The binder, an 84-residue minibinder, covered a patch of helices and an adjoining loop on a DNA starvation/stationary phase protection protein from Bacteroidota. All structures and binding effects described here were computed, not measured.

Target sequence: MKTTTGIPVHNLENVATLLNVLLADEYVLYTKTKNAHWNVKGSNFYELHIFFKNQYEALDIMVDDIAERIRSIGHFALGSLKNFISVTHMGEENHDFDKSKQIIQTLANDHETIIRIIRNDIIPISEKYKDLGTAGFVNCLLEKHEKMAWMLRAYLS

Starting binder: MEEFDEDSEEYQAIKTIFLYGVIMFPPPNIDSDASFDEIMGDEKISEESLLDFVDEIFEKRKVKIDKELFKRVIRYAIRKNREQ

Structure prediction before any mutation:
Amino acid sequence: MKTTTGIPVHNLENVATLLNVLLADEYVLYTKTKNAHWNVKGSNFYELHIFFKNQYEALDIMVDDIAERIRSIGHFALGSLKNFISVTHMGEENHDFDKSKQIIQTLANDHETIIRIIRNDIIPISEKYKDLGTAGFVNCLLEKHEKMAWMLRAYLS
Amino acid sequence: MEEFDEDSEEYQAIKTIFLYGVIMFPPPNIDSDASFDEIMGDEKISEESLLDFVDEIFEKRKVKIDKELFKRVIRYAIRKNREQ
Repeated sequence: MKTTTGIPVHNLENVATLLNVLLADEYVLYTKTKNAHWNVKGSNFYELHIFFKNQYEALDIMVDDIAERIRSIGHFALGSLKNFISVTHMGEENHDFDKSKQIIQTLANDHETIIRIIRNDIIPISEKYKDLGTAGFVNCLLEKHEKMAWMLRAYLS
Repeated sequence: MEEFDEDSEEYQAIKTIFLYGVIMFPPPNIDSDASFDEIMGDEKISEESLLDFVDEIFEKRKVKIDKELFKRVIRYAIRKNREQ
């Protein structure tokens, strides 16, 4: 069965499934970045407080964009914390908030995990289903994550 | 016979995790282009094969849902989609 957009209905189900897992990953990363914003302490507090705020604000926009993309292709977005935790690739870590480099390393690793999932899995599968709209959409997210990961890694040198 | 609310958060999460597994590491006896309901309703795929695939999903990623609950939901979905 074809949609009015020219992509078969169950191919859109598979795209929505990929995007819903991405949404969960992004939401957990957003939450972890907010946790870092709230709780970081130490000599670099002020700059890290602002830096983490800027990053979670960018992630908040990305979360909304992903959920609306899922809606635009005809599927419901997952929308509960229980669902996000159930489907995410992201882990939750206990950090000593005095050790900002450990926090930053964890966030950078999470961004890099999302980058690899988008590059190696979501883009090729979207292209297989001829959903170049989704492939282009997530490629924009990929570039934002690459910049955010670079900025996090800059604190680790 | 155990019933599950298909609109519940648990059912939705399990459906998402299962279908994600089919997409990412498709077993040879499952059409990766089939919908969830088509997979569950395909009588050529044994219940045993589908439950073995659940074990594979749990081996390949960390799933934060109880495996026995996951399997019970899959059994329900199979039963629901194979009824006359």

The binder's first helix lay across the target's Asn14, Thr17, Leu18, Val21 and Val87, reaching Asp121 and Ile125. One binder loop approached the target's His10, and another followed its stretch from Ile85 to Thr88. The starting design served as the first lead.

## Step 1: E10M/Y20H/A34M

E10M/Y20H/A34M scored below the start. The binder's Tyr20 had packed against the target's Thr17, Leu18, Val21 and His89, also hydrogen-bonding to His89. The smaller histidine kept only Val21, and neither methionine found a firm contact. Lost ring packing was the likeliest cause, though the swaps were not separated.

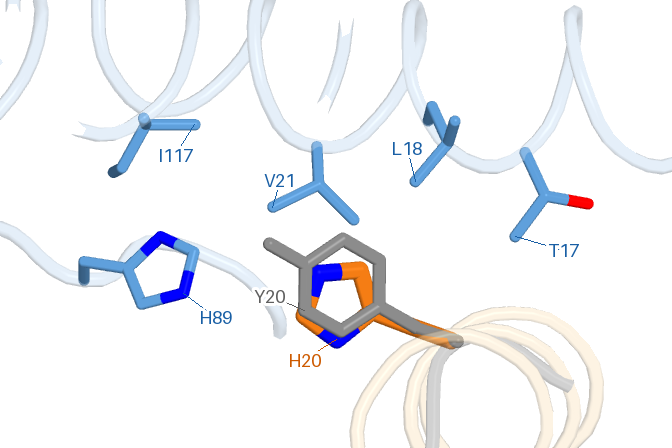
Y20H (old side chain gray, new orange) beside the target's Thr17, Leu18, Val21 and His89 (blue). The close-ups each come from a single predicted structure, whose polar contacts are dashed; only those that persist from model to model count as bonds in the text.

## Step 2: A34G

With A34G, the modelled interface was essentially unchanged. The binder's loop residue Ala34 had only grazed the target's His10, and glycine brushed His10 and Asn14, so the methyl group seemed dispensable. The start remained the lead.

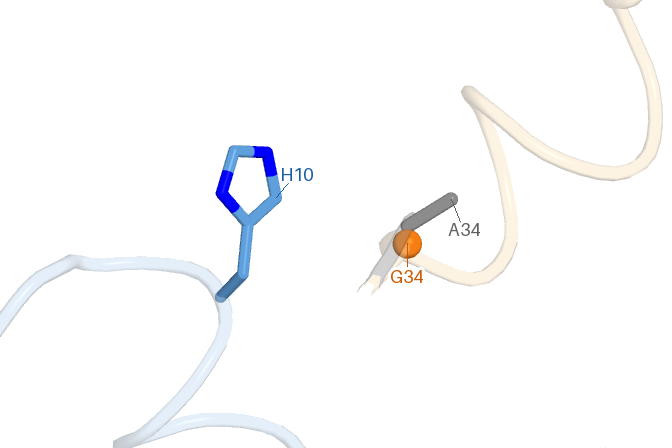
A34G beside the target's His10.

## Step 3: K62P

K62P scored level with the start and was not kept. The binder's Lys62 had no stable partner, whereas proline rested against the target's His89. Elsewhere, some packing appeared and contacts with the target's Glu13 vanished, perhaps balancing out.

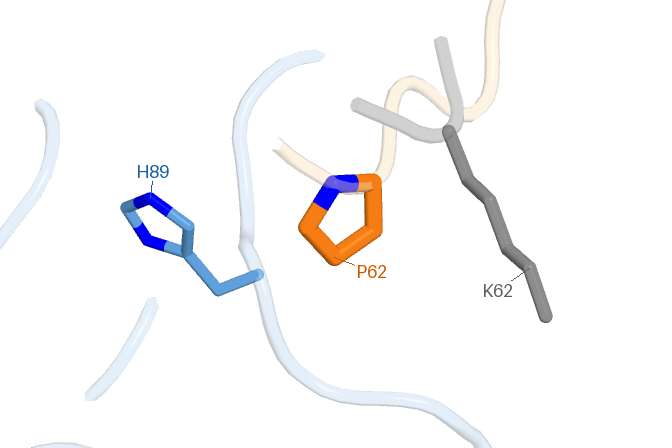
K62P beside the target's His89.

## Step 4: T16F

T16F made the modelled interaction much weaker. In the binder's first helix, Thr16 had leaned on the target's Val87, while phenylalanine met Thr17 and Leu78 instead. The binder's Leu19 and Tyr20 each lost a contact, suggesting that the bulky ring disturbed the seating of the helix.

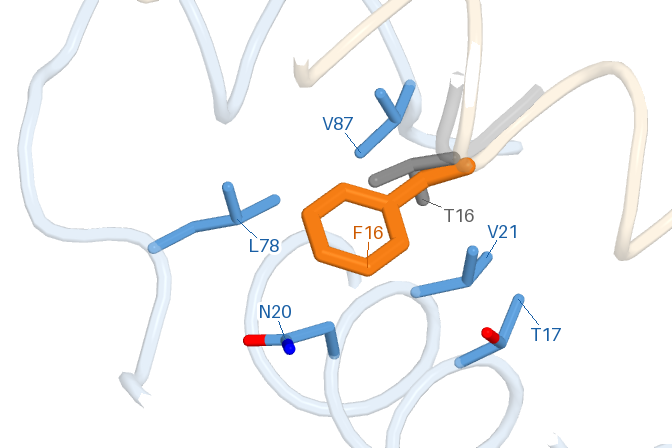
T16F among the target's Thr17, Leu78 and Val87.

## Step 5: T16I/E38L

The modelled interface improved with T16I/E38L, which became the current lead. The binder's Ile16 packed against the target's Leu78 rather than Val87. Isoleucine keeps threonine's branched shape without its hydroxyl, plausibly suiting this nonpolar spot without phenylalanine's bulk. Position 38, in the binder's second helix, had no lasting target contact before or after, although an indirect contribution could not be excluded.

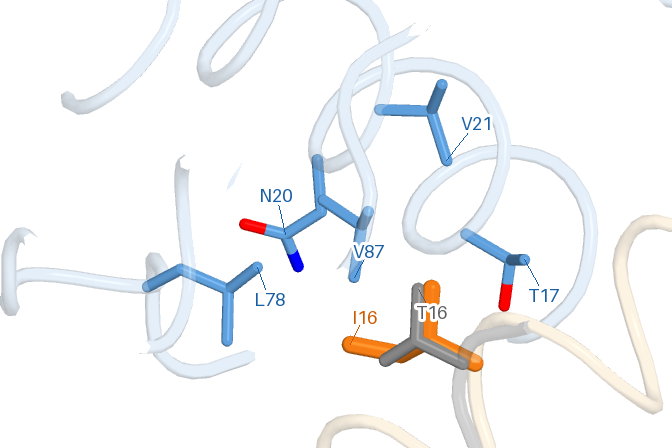
T16I among the target's Thr17, Leu78 and Val87.

## Step 6: A13R/F36E

A13R/F36E scored below the current lead. The binder's Ala13 had barely reached the target. Arginine added packing and a hydrogen bond to the target's Asn83, but put positive charge near its Lys82. The binder's Glu36 sat near the target's likewise negative Glu13, where Phe36 had made a backbone hydrogen bond. Either repulsion may have outweighed the gains.

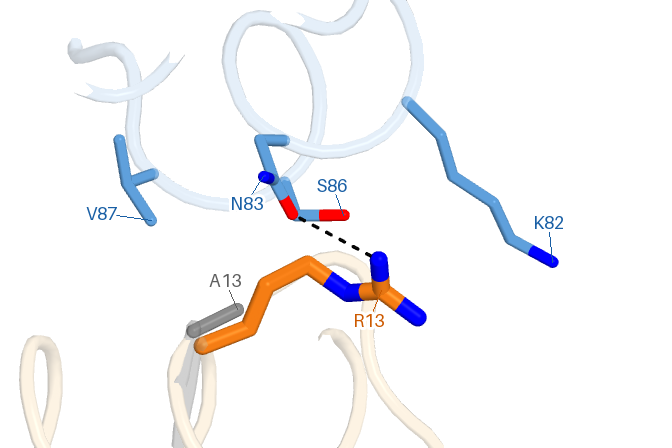
A13R beside the target's Lys82, Asn83, Ser86 and Val87.

## Step 7: I23V

I23V left the modelled interaction about as strong as before and was not adopted. The binder's Ile23, in the first helix, had packed against the target's Asn14, Thr17 and Ile125. Valine exchanged Thr17 for Leu18, so a shorter branched side chain apparently served equally well.

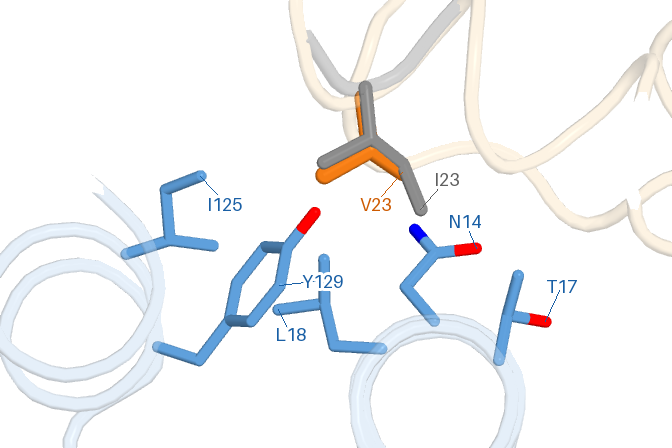
I23V among the target's Asn14, Thr17, Leu18 and Ile125.

## Step 8: A13K/L19I/R61E

A13K/L19I/R61E scored far below the current lead. No reliable bound arrangement emerged, so the new contacts could not be read. Previously, the binder's Leu19 had packed against the target's Glu13 and Thr17, and its Arg61 had hydrogen-bonded to the backbone of Val87. Glutamate cannot donate such a bond, and lysine at 13 might have repelled the target's Lys82, but the cause remained unresolved.

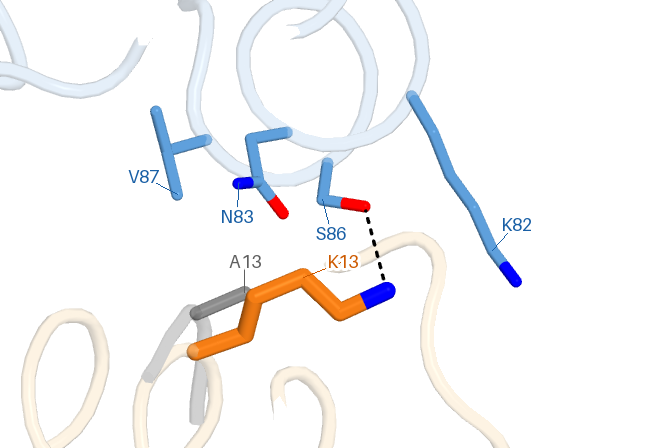
A13K with the target's Lys82, Asn83, Ser86 and Val87.

## Step 9: I23T/D33N

After I23T/D33N, the modelled interface held steady, and the current lead stayed. The binder's Thr23, branched like isoleucine, hydrogen-bonded to the target's Asn14 and packed against Leu18 and Ile125. Replacing the binder's Asp33 traded a salt bridge to the target's Lys128 and a hydrogen bond to Tyr129 for a backbone bond to His10. Gains and losses may have cancelled.

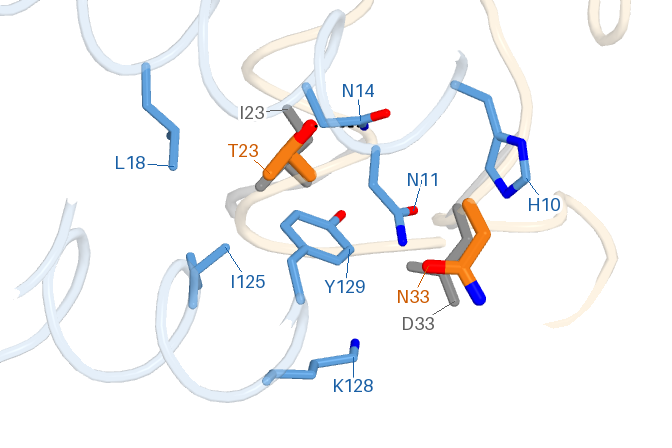
I23T/D33N near the target's His10, Asn14, Leu18, Ile125, Lys128 and Tyr129.

## Step 10: M24I

M24I strengthened the modelled interaction and became the current lead. Both side chains, in the binder's first helix, packed against the target's Asp121, and the only gain was between the binder's Ile16 and the target's Val87. The contacts explained little, though the less flexible isoleucine may have seated the helix better.

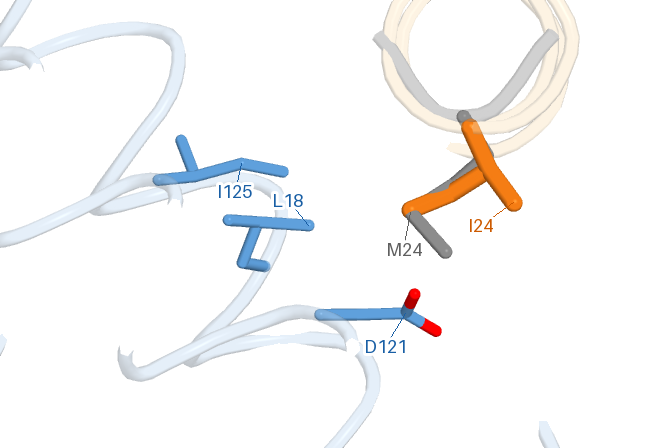
M24I beside the target's Leu18, Asp121 and Ile125.

## Step 11: E9R/Y20K/I65V

The modelled interface deteriorated sharply with E9R/Y20K/I65V. The binder's Lys20 kept the hydrogen bond to the target's His89 but lost all of tyrosine's packing, leaving a charge beside a largely nonpolar patch. Val65 only skimmed the target's Ser86, where isoleucine had packed, while Arg9 added contact with Ser80. As in step 1, losing the tyrosine was the main suspect, without being isolated.

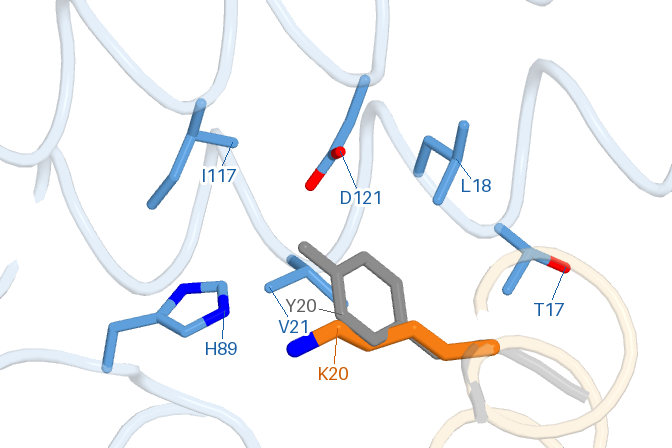
Y20K among the target's Thr17, Leu18, Val21 and His89.

## Step 12: I17F

I17F scored below the current lead. Phenylalanine packed against the target's Val87 as isoleucine had, but the binder's neighbouring Ile16 lost its own contact there. The ring probably crowded this part of the helix while gaining no new partner.

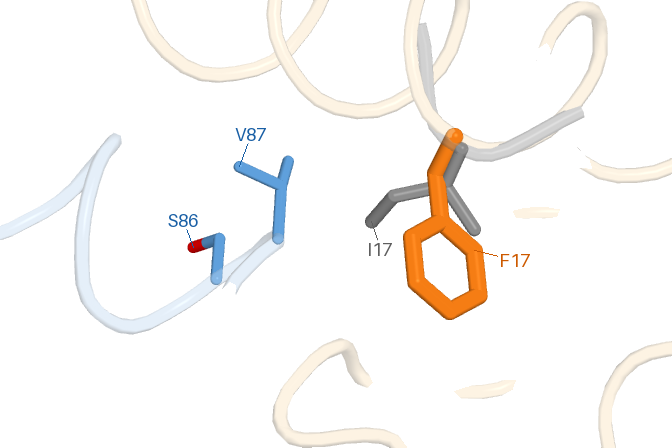
I17F beside the target's Ser86 and Val87.

## Step 13: I23N/K64Q

With I23N/K64Q, the modelled interaction got weaker. The binder's Asn23 hydrogen-bonded to the target's Asn14 and Tyr129 but gave up packing against Thr17 and Leu18. In the binder's loop, Gln64 made only glancing contacts where lysine had rested on the target's Ile85. Either loss of packing could have been responsible.

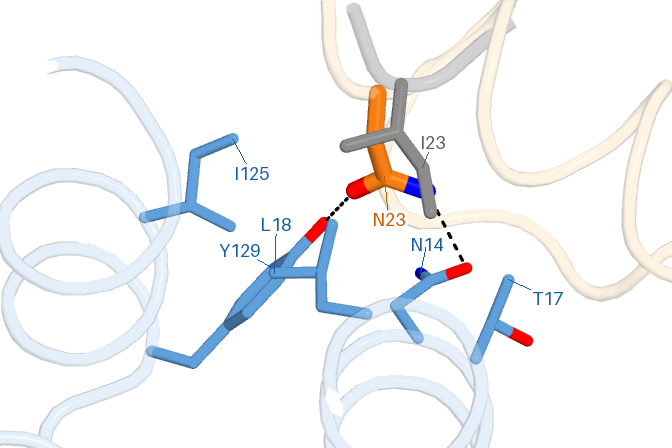
I23N among the target's Asn14, Thr17, Leu18 and Tyr129.

## Step 14: I23F

I23F scored far below the current lead. Phenylalanine kept isoleucine's partners and added the target's Ile125. However, the binder's Leu19 lost its packing against the target's Glu13 and Thr17, and Tyr20 lost its hydrogen bond to His89. The ring seemed too large, gaining contact at its neighbours' expense.

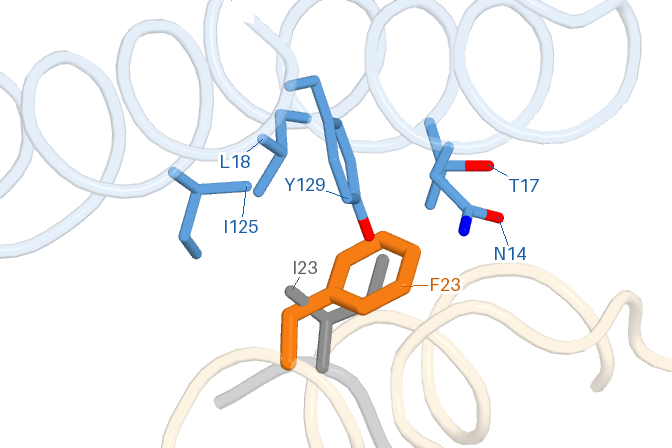
I23F among the target's Asn14, Thr17, Leu18 and Ile125.

## Step 15: A34G/K62P/K64Y

A34G/K62P/K64Y improved the modelled interface and was kept. The binder's Tyr64 left lysine's partner, the target's Ile85, to pack against Thr88 and Met90 and hydrogen-bond to the Met90 backbone. Pro62 again met His89, Gly34 remained peripheral, and the binder's Asp33 lost its contacts with Lys128 and Tyr129. Since A34G and K62P had each been neutral in the starting design, tyrosine was the likeliest contributor, perhaps helped by proline stiffening the loop.

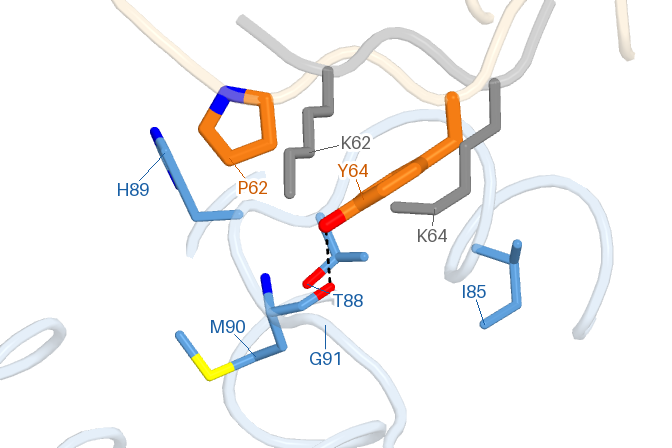
K64Y and K62P beside the target's Ile85, Thr88, His89 and Met90.

## The resulting design

The design from step 15 was the best overall. It carried T16I/M24I/A34G/E38L/K62P/K64Y and scored far above the start, with a confidently predicted interface.

Final binder: MEEFDEDSEEYQAIKIIFLYGVIIFPPPNIDSDGSFDLIMGDEKISEESLLDFVDEIFEKRPVYIDKELFKRVIRYAIRKNREQ

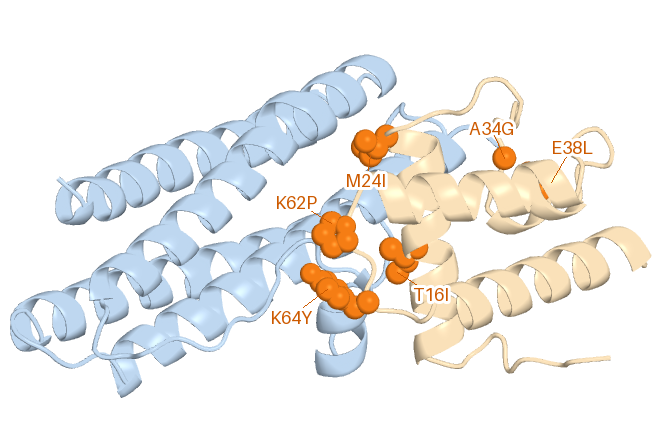
The final complex, with the target pale blue, the binder pale orange and side chains that differ from the start as orange spheres.

## What the target wants

The predictions favored compact, branched side chains along the binder's first helix: isoleucine at 16 and 17 against the target's Leu78 and Val87, and at 24 against Leu18 and Asp121. Position 23, facing the target's Asn14 and Leu18, accepted isoleucine, valine or, alongside D33N, threonine. Between them, the binder's Tyr20 covered the target's Leu18, Val21 and His89. Its packing appeared to matter more than its hydrogen bond, which the final design lacked.

In the binder's loop, the favored arrangement had Arg61 bonding to the target's backbone, Pro62 against His89, Tyr64 against Thr88 and Met90, and Ile65 against Ser86.

The predictions disfavored phenylalanine at binder positions 16, 17 and 23, even where it added contacts. On less certain evidence from combined swaps, they also argued against replacing Tyr20, putting asparagine at 23, or placing like charges near the target's Lys82 and Glu13.